Design review of a minibinder against a Bacillota ribbon-helix-helix domain-containing protein

The target was a ribbon-helix-helix domain-containing protein from Bacillota: MNEEKKEWSVKISLFYREYQELKDIAYELDISVKKLVNKSIKYALKDYKENKSIKRSDKILFLEDDKLKVYSFKIKEKHYEKLKKISDKVDMNVKELVRCILSQYPSFVQQSEERLLEDIWRI

The starting design was a 66-residue minibinder: VRERLIEVYEKIMDFIDKHGSSRLYREARERINELYDKYINNDDEEAIEKAVEAFIEIYEELEELQ

Here is the predicted structure of the unmutated complex.
Amino acid sequence: MNEEKKEWSVKISLFYREYQELKDIAYELDISVKKLVNKSIKYALKDYKENKSIKRSDKILFLEDDKLKVYSFKIKEKHYEKLKKISDKVDMNVKELVRCILSQYPSFVQQSEERLLEDIWRI
Amino acid sequence: VRERLIEVYEKIMDFIDKHGSSRLYREARERINELYDKYINNDDEEAIEKAVEAFIEIYEELEELQ
């Protein structure tokens, strides 16, 4: 088997609108969906380290006419290992953690980068 | 003081070039070049020092977000 495990493929069930929002944010930041997912996980892991919690959207909002589909994402091994340790401590598997993270953290990534751009333009 | 501005500018641009083409880094490069052109020939050394401090702060924020 391969000795260098840089990334893990994780399959996540998302509503189409959730996936579309992820693509829209990635497009606005001009990064790949893969990069946005990994940055979102990085932000969530930082929150967990500092606060022992991961924020999630008040999700209920989903869309009545939307259906779940399975999407595959490649996650850096170092992030996957940290998620796995968290999943062992909470009653959630890695797939559930990632879905929770993707409900909120892509917008936090976008907000952080836009705020830095605003600061740069202020001189 | 002018040498310090050149040094910090080159550091930021090397960092941005390594991290590629995202919107954040493209717009940061554009703004940093604009500010550099504005201050590199400024006669006011205090203004140049403020520009150096601003560039250092920008570099640190970019580094944190990578």

All structures and binding outcomes were computed rather than measured.

The first variant changed binder Gln66 to Asn at the C-terminus, where the glutamine only grazed target Lys39 and Lys42. It was flagged as probably tighter than the starting design and became the parent. Asn66 made a backbone hydrogen bond with target Lys42, and binder Arg23 gained a salt bridge to target Glu114. Either could have contributed.

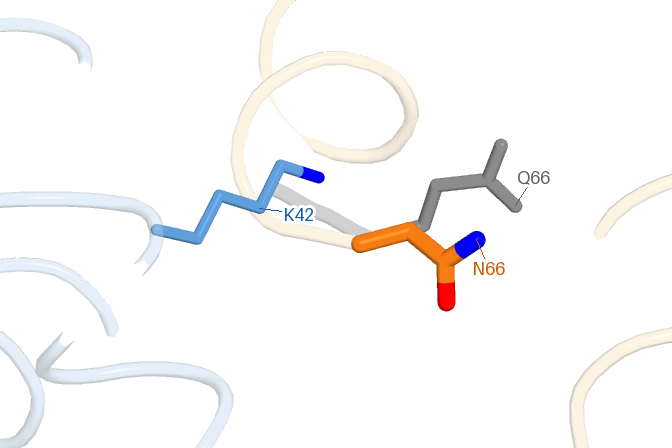
Binder Gln66 to Asn beside target Lys42, with the old side chain gray, the new one orange and the target blue. In every panel, a dashed line is a polar contact in that particular model; the description keeps to bonds found in a majority of the models.

In helix 2, binder Glu34, which lightly brushed target Trp121, was changed to Val. Predicted engagement with the target intensified, and the change was kept. Val34 packed against Trp121, suggesting that an uncharged side chain suited the indole ring better. Binder Ile32 also gained contact with target Ile120, while binder Arg31 moved its hydrogen bonding from the backbone of target Ile120, Trp121 and Ile123 to that of Leu117.

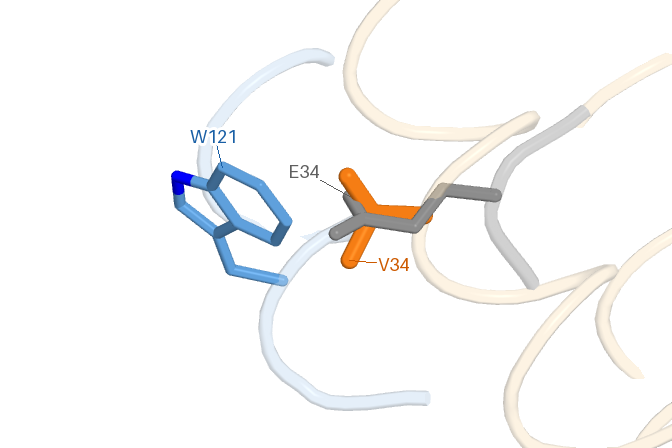
Binder Glu34 to Val beside target Trp121.

The next variant combined Arg23 to Thr, Arg26 to Lys and Glu27 to Lys in binder helix 2. Arg23 had lain against target Leu29, sharing a backbone hydrogen bond with it, and paired with target Glu114. Arg26 had paired with target Asp30, and Glu27 had rested on target Leu117. Against the parent, the variant lost heavily on predicted binding and was dropped. It could not be placed reliably on the target. Disrupted arginine salt bridges were a plausible cause, though no single change could be blamed.

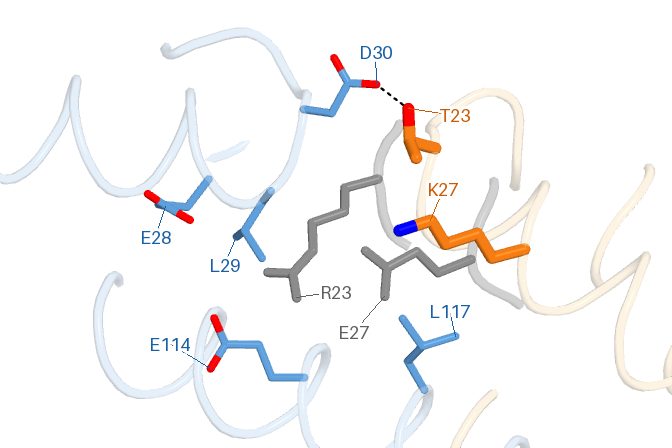
Binder Arg23 to Thr and Glu27 to Lys, with target Glu28, Leu29, Asp30, Glu114 and Leu117.

Binder Asn42 to Ser altered a loop residue with no lasting target contact. Its modelled binding was judged equivalent to the parent's, and the parent stayed. Serine did not engage the target either, which probably explained the tie.

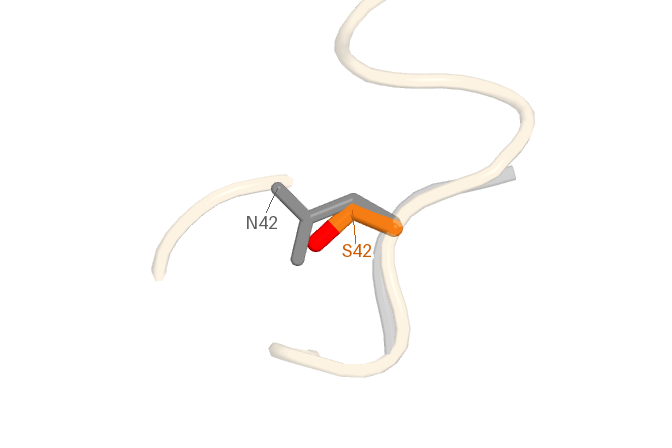
Binder Asn42 to Ser, with no target residue close enough to draw.

Binder Ser22 to Asn and Arg23 to Phe came together. Ser22, in the loop before helix 2, had skimmed target Leu29, Asp30 and Ile31, while Arg23 held target Leu29 and Glu114. With both swapped in, the binder was predicted to end up much weaker, and neither was kept. Asn22 settled against target Ile31, and Phe23 preserved the Leu29 contacts but could not pair with Glu114. The missing salt bridge was a likely cost, although Asn22 may have shared the blame.

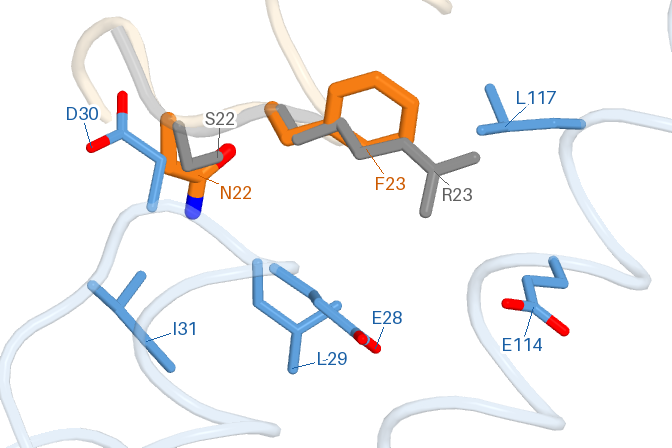
Binder Ser22 to Asn and Arg23 to Phe near target Leu29, Asp30, Ile31 and Glu114.

Tyr25 to Met in binder helix 2 was paired with Lys50 to Phe in helix 3. Neither original residue touched the target consistently. The pair was flagged as probably tighter than the parent and carried forward. Met25 stayed off the interface, but Phe50 and binder Ile58 now met target Ile123, which binder Phe55 released. An aromatic ring against this nonpolar terminal residue offered a reasonable explanation, but Phe50 was not tested alone.

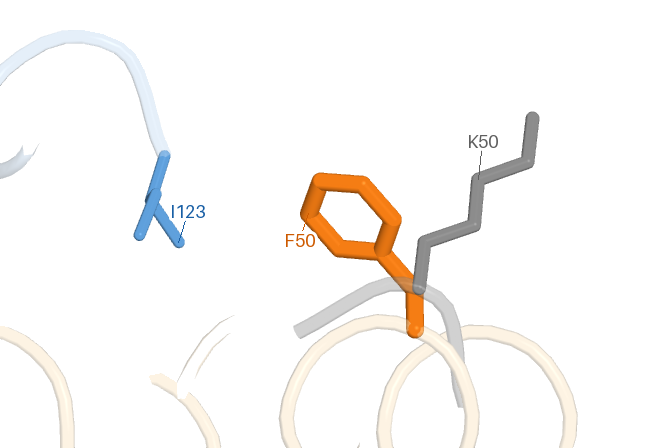
Binder Lys50 to Phe beside target Ile123.

Binder Glu64 to Ile replaced a helix 3 residue that had a salt bridge to target Lys46 and a backbone hydrogen bond with target Lys42. Engagement was expected to remain steady, so the parent was retained. Ile64 kept the backbone bond without the salt bridge, and binder Arg31 regained packing against target Ile120. The charge pair appeared dispensable, or else the added packing offset its loss.

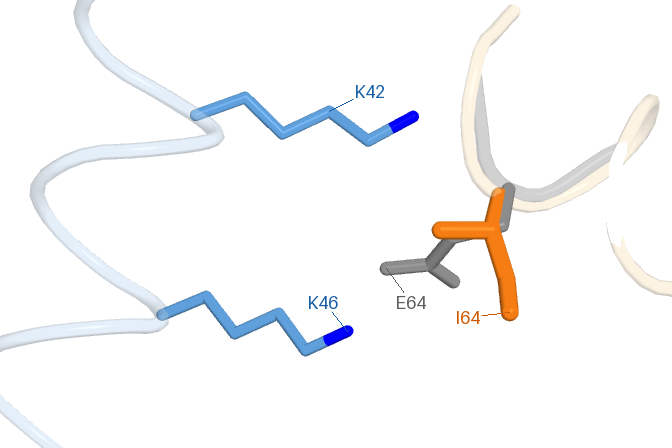
Binder Glu64 to Ile beside target Lys42 and Lys46.

Also in binder helix 3, Glu61 to Tyr was combined with Leu65 to Met. Both original residues had leaned on target Leu116, and Leu65 also contacted target Tyr43, Ser112 and Glu113 and made a backbone hydrogen bond with target Lys39. The variant lost to the parent by a wide margin on computed binding and was discarded. Tyr61 still reached Leu116, but Met65 lacked the Tyr43 and Lys39 contacts, and binder Tyr39 lost its hydrogen bond to the backbone of target Ile123. The bulkier ring or the more flexible methionine may have fitted this patch poorly.

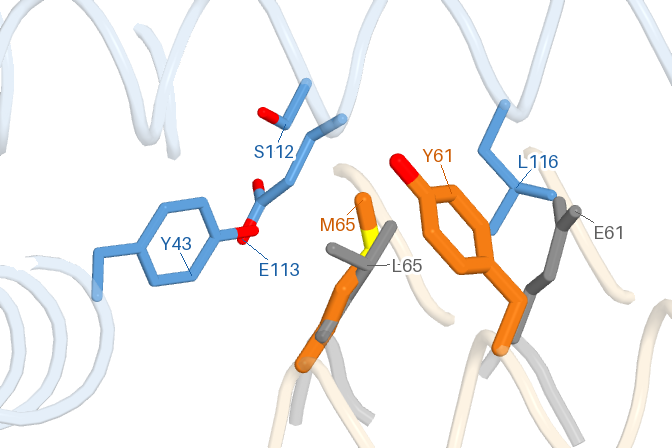
Binder Glu61 to Tyr and Leu65 to Met, with target Tyr43, Ser112, Glu113 and Leu116.

Binder Arg31 to Glu reversed a charge in helix 2, where the arginine lay against target Leu117 and Trp121 and hydrogen bonded to the Leu117 backbone. Its predicted binding was judged worse than the parent's, and arginine stayed. Glu31 touched Trp121 and bonded to its backbone but left Leu117. Binder Val34, Leu35 and Tyr39 also lost contacts with target Trp121, Ile120 and Ile123, respectively. A long, positive hydrogen bond donor probably suited the target's acidic C-terminal stretch better.

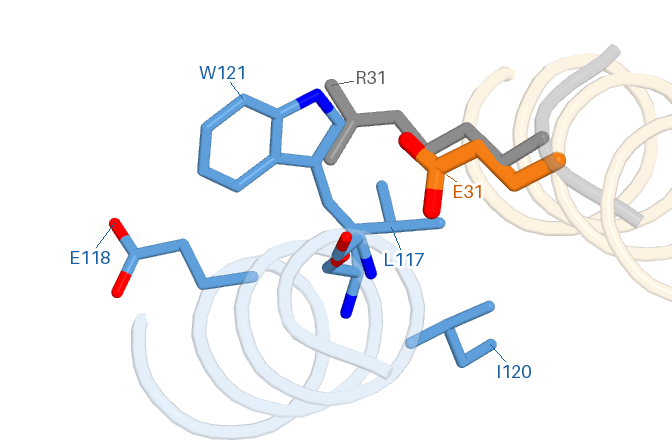
Binder Arg31 to Glu, with target Leu117, Glu118, Ile120 and Trp121.

Binder Arg23 to Lys changed the helix 2 residue that spanned target Leu29 and Glu114. Swapping in lysine gave a weaker binder in the prediction, and it was not adopted. The Leu29 packing and backbone bond survived, but the Glu114 salt bridge did not. Positive charge alone seemed insufficient, perhaps because the pairing needed arginine's reach and broad guanidinium group.

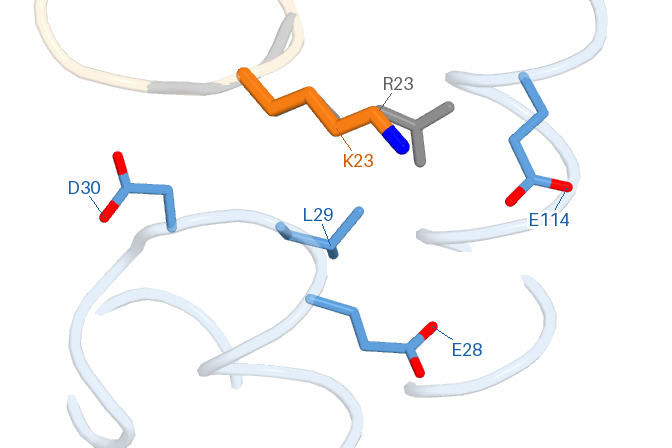
Binder Arg23 to Lys, with target Glu28, Leu29, Asp30 and Glu114.

Another variant joined Leu24 to Met and Tyr39 to Leu in binder helix 2 with Leu62 to Val in helix 3. Leu24 had sat against target Glu113 and Leu117, Tyr39 had touched target Ile123 and bonded to its backbone, and Leu62 had contacted target Leu116. The set was flagged as probably far looser than the parent and was rejected. No dependable bound arrangement emerged, so contacts could not explain the result, though losing the tyrosine hydroxyl or reshaping either leucine could have mattered.

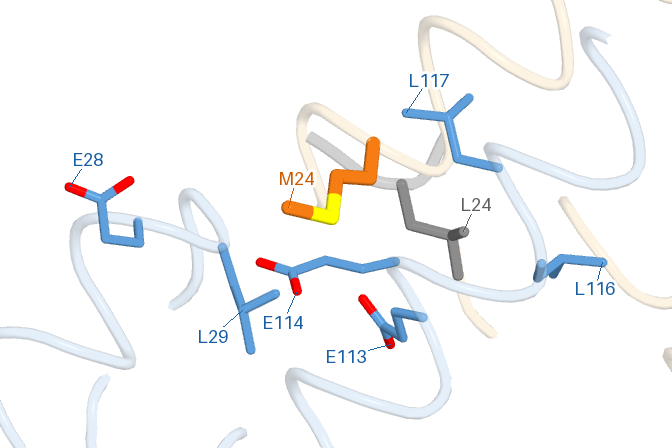
Binder Leu24 to Met near target Leu29, Glu113, Leu116 and Leu117.

Ala28 to Ser and Val34 to Gln in binder helix 2 came with Ala51 to Ile in helix 3. Ala28 had grazed target Leu117 and Ile120, Val34 had rested on target Trp121, and Ala51 had no stable contact. Modelled engagement strengthened, and this variant became the parent. Ser28 remained peripheral, Gln34 kept the Trp121 packing, and Ile51 just reached target Ile123. Binder Arg23 gained contact with target Leu117 and binder Glu30 with target Trp121, while binder Arg31 traded its backbone partner, target Leu117, for Ile120. The gain may have come from this resettling and could not be assigned to one change.

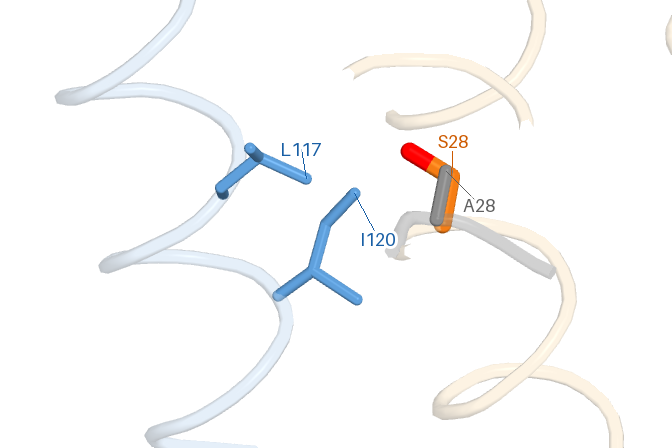
Binder Ala28 to Ser beside target Leu117 and Ile120.

Binder Glu46 to Ala trimmed a helix 3 side chain that had no persistent target contact. It tied with the parent on predicted binding and was left behind. Alanine made no contact either, so the charge there probably mattered little.

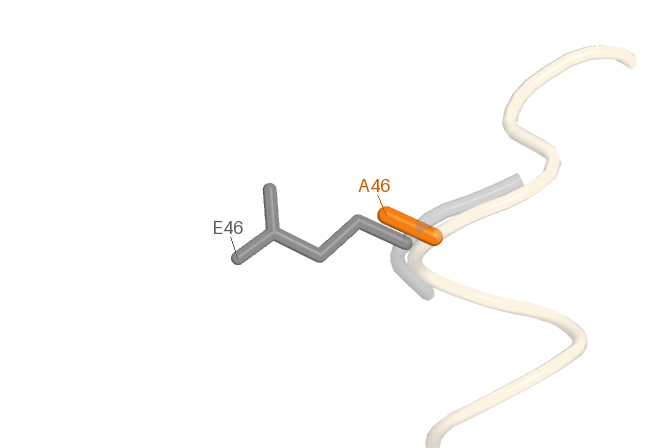
Binder Glu46 to Ala, with no target residue within drawing range.

Glu30 to Asp in binder helix 2 accompanied Leu62 to Lys in helix 3. Glu30 had lain against target Trp121, and Leu62 against target Leu116. Computed binding was judged far worse than the parent's, and both changes were dropped. Asp30 no longer held Trp121, while Lys62 kept Leu116 and formed a salt bridge to target Asp119. The binder shifted, gaining hydrogen bonds elsewhere, but its Arg23 lost target Glu114, and both its Arg23 and Leu24 left target Leu117. The shorter acid or the charge at a nonpolar position may have pulled it out of register.

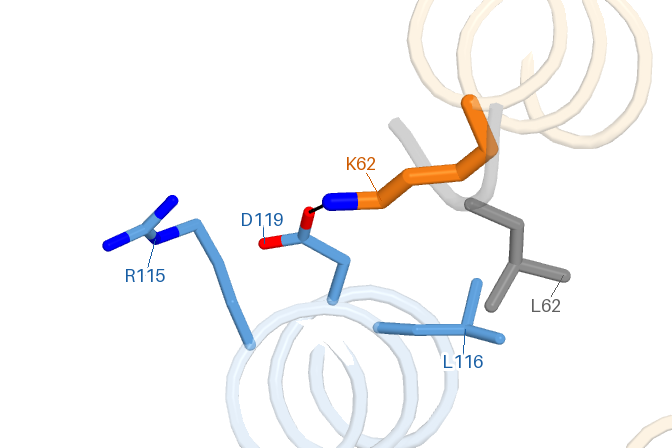
Binder Leu62 to Lys with target Arg115, Leu116 and Asp119, the old binder overlaid on the new pose.

Binder Val52, a helix 3 residue without a steady target partner, was changed to Ala. With alanine swapped in, the design was expected to bind much like the parent, which stayed in place. Ala52 also lay off the interface, the likely reason.

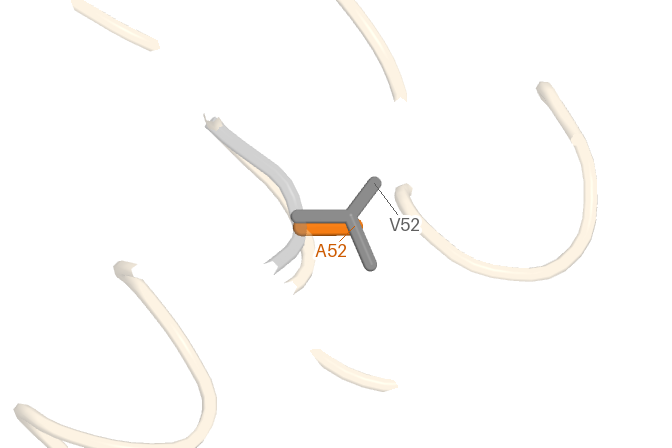
Binder Val52 to Ala, with no target residue near enough to show.

Binder Glu10 to Asn removed a charge in helix 1, at a position with no regular target contact. It was flagged as probably indistinguishable from the parent in predicted binding and was not kept. Asn10 likewise found no partner, consistent with that outcome.

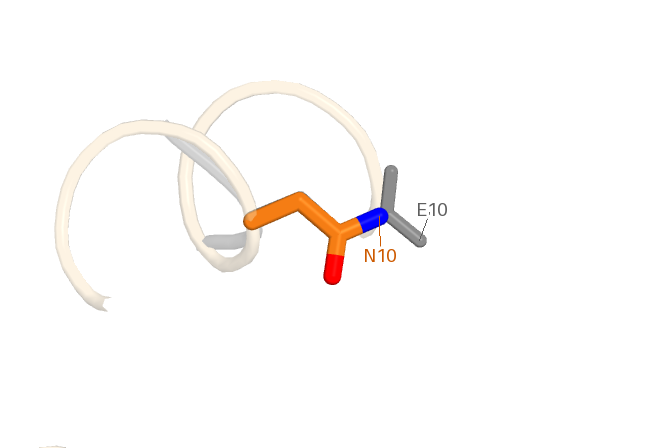
Binder Glu10 to Asn, with no target residue close enough to appear.

The best design carried Tyr25 to Met, Ala28 to Ser, Glu34 to Gln (by way of Val), Lys50 to Phe, Ala51 to Ile and Gln66 to Asn. It was predicted to bind far better than the start, with a confidently modelled interface.

Its sequence was: VRERLIEVYEKIMDFIDKHGSSRLMRESRERINQLYDKYINNDDEEAIEFIVEAFIEIYEELEELN

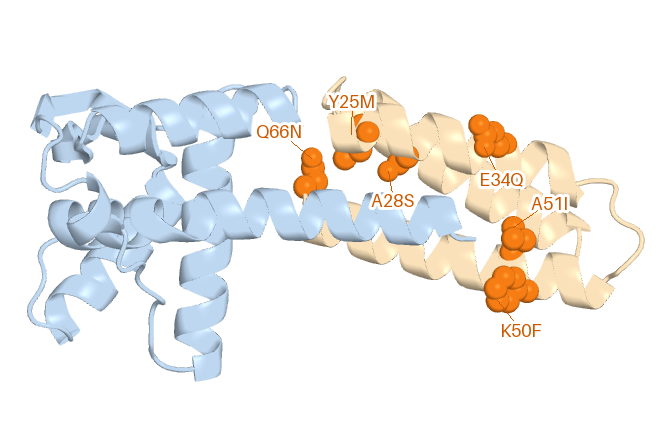
The final complex, with the target pale blue, the binder pale orange and side chains that differ from the start as orange spheres.

Overall, the predictions favored a binder that gripped the target with helices 2 and 3. In helix 2 they favored arginine at 23, spanning target Leu29 and Glu114, and at 31, bonding to the backbone of target Ile120, Trp121 and Ile123. Single changes supported both preferences. Binder Arg26 paired with target Asp30, and binder Leu24 and Glu27 covered target Leu117, although these were only changed in groups. Target Trp121 appeared to prefer an uncharged neighbor at binder position 34 and possibly the reach of glutamate at 30.

The predictions also favored nonpolar packing along the target's C-terminal stretch, with binder Leu35 on target Ile123, Ile58 on target Ile120, and Leu62 and Leu65, alongside Glu61, on target Leu116. Binder Phe50 and Asn66 arrived with predicted gains, but their contacts did not persist in the final interface. Binder positions 10, 42, 46, 52 and 64 tolerated the changes tried without benefit. The changes to avoid, on these predictions, were replacing binder Arg23, even with lysine, reversing the charge of Arg31 and, on the less direct evidence of combined changes, disturbing the leucines at 24, 62 and 65.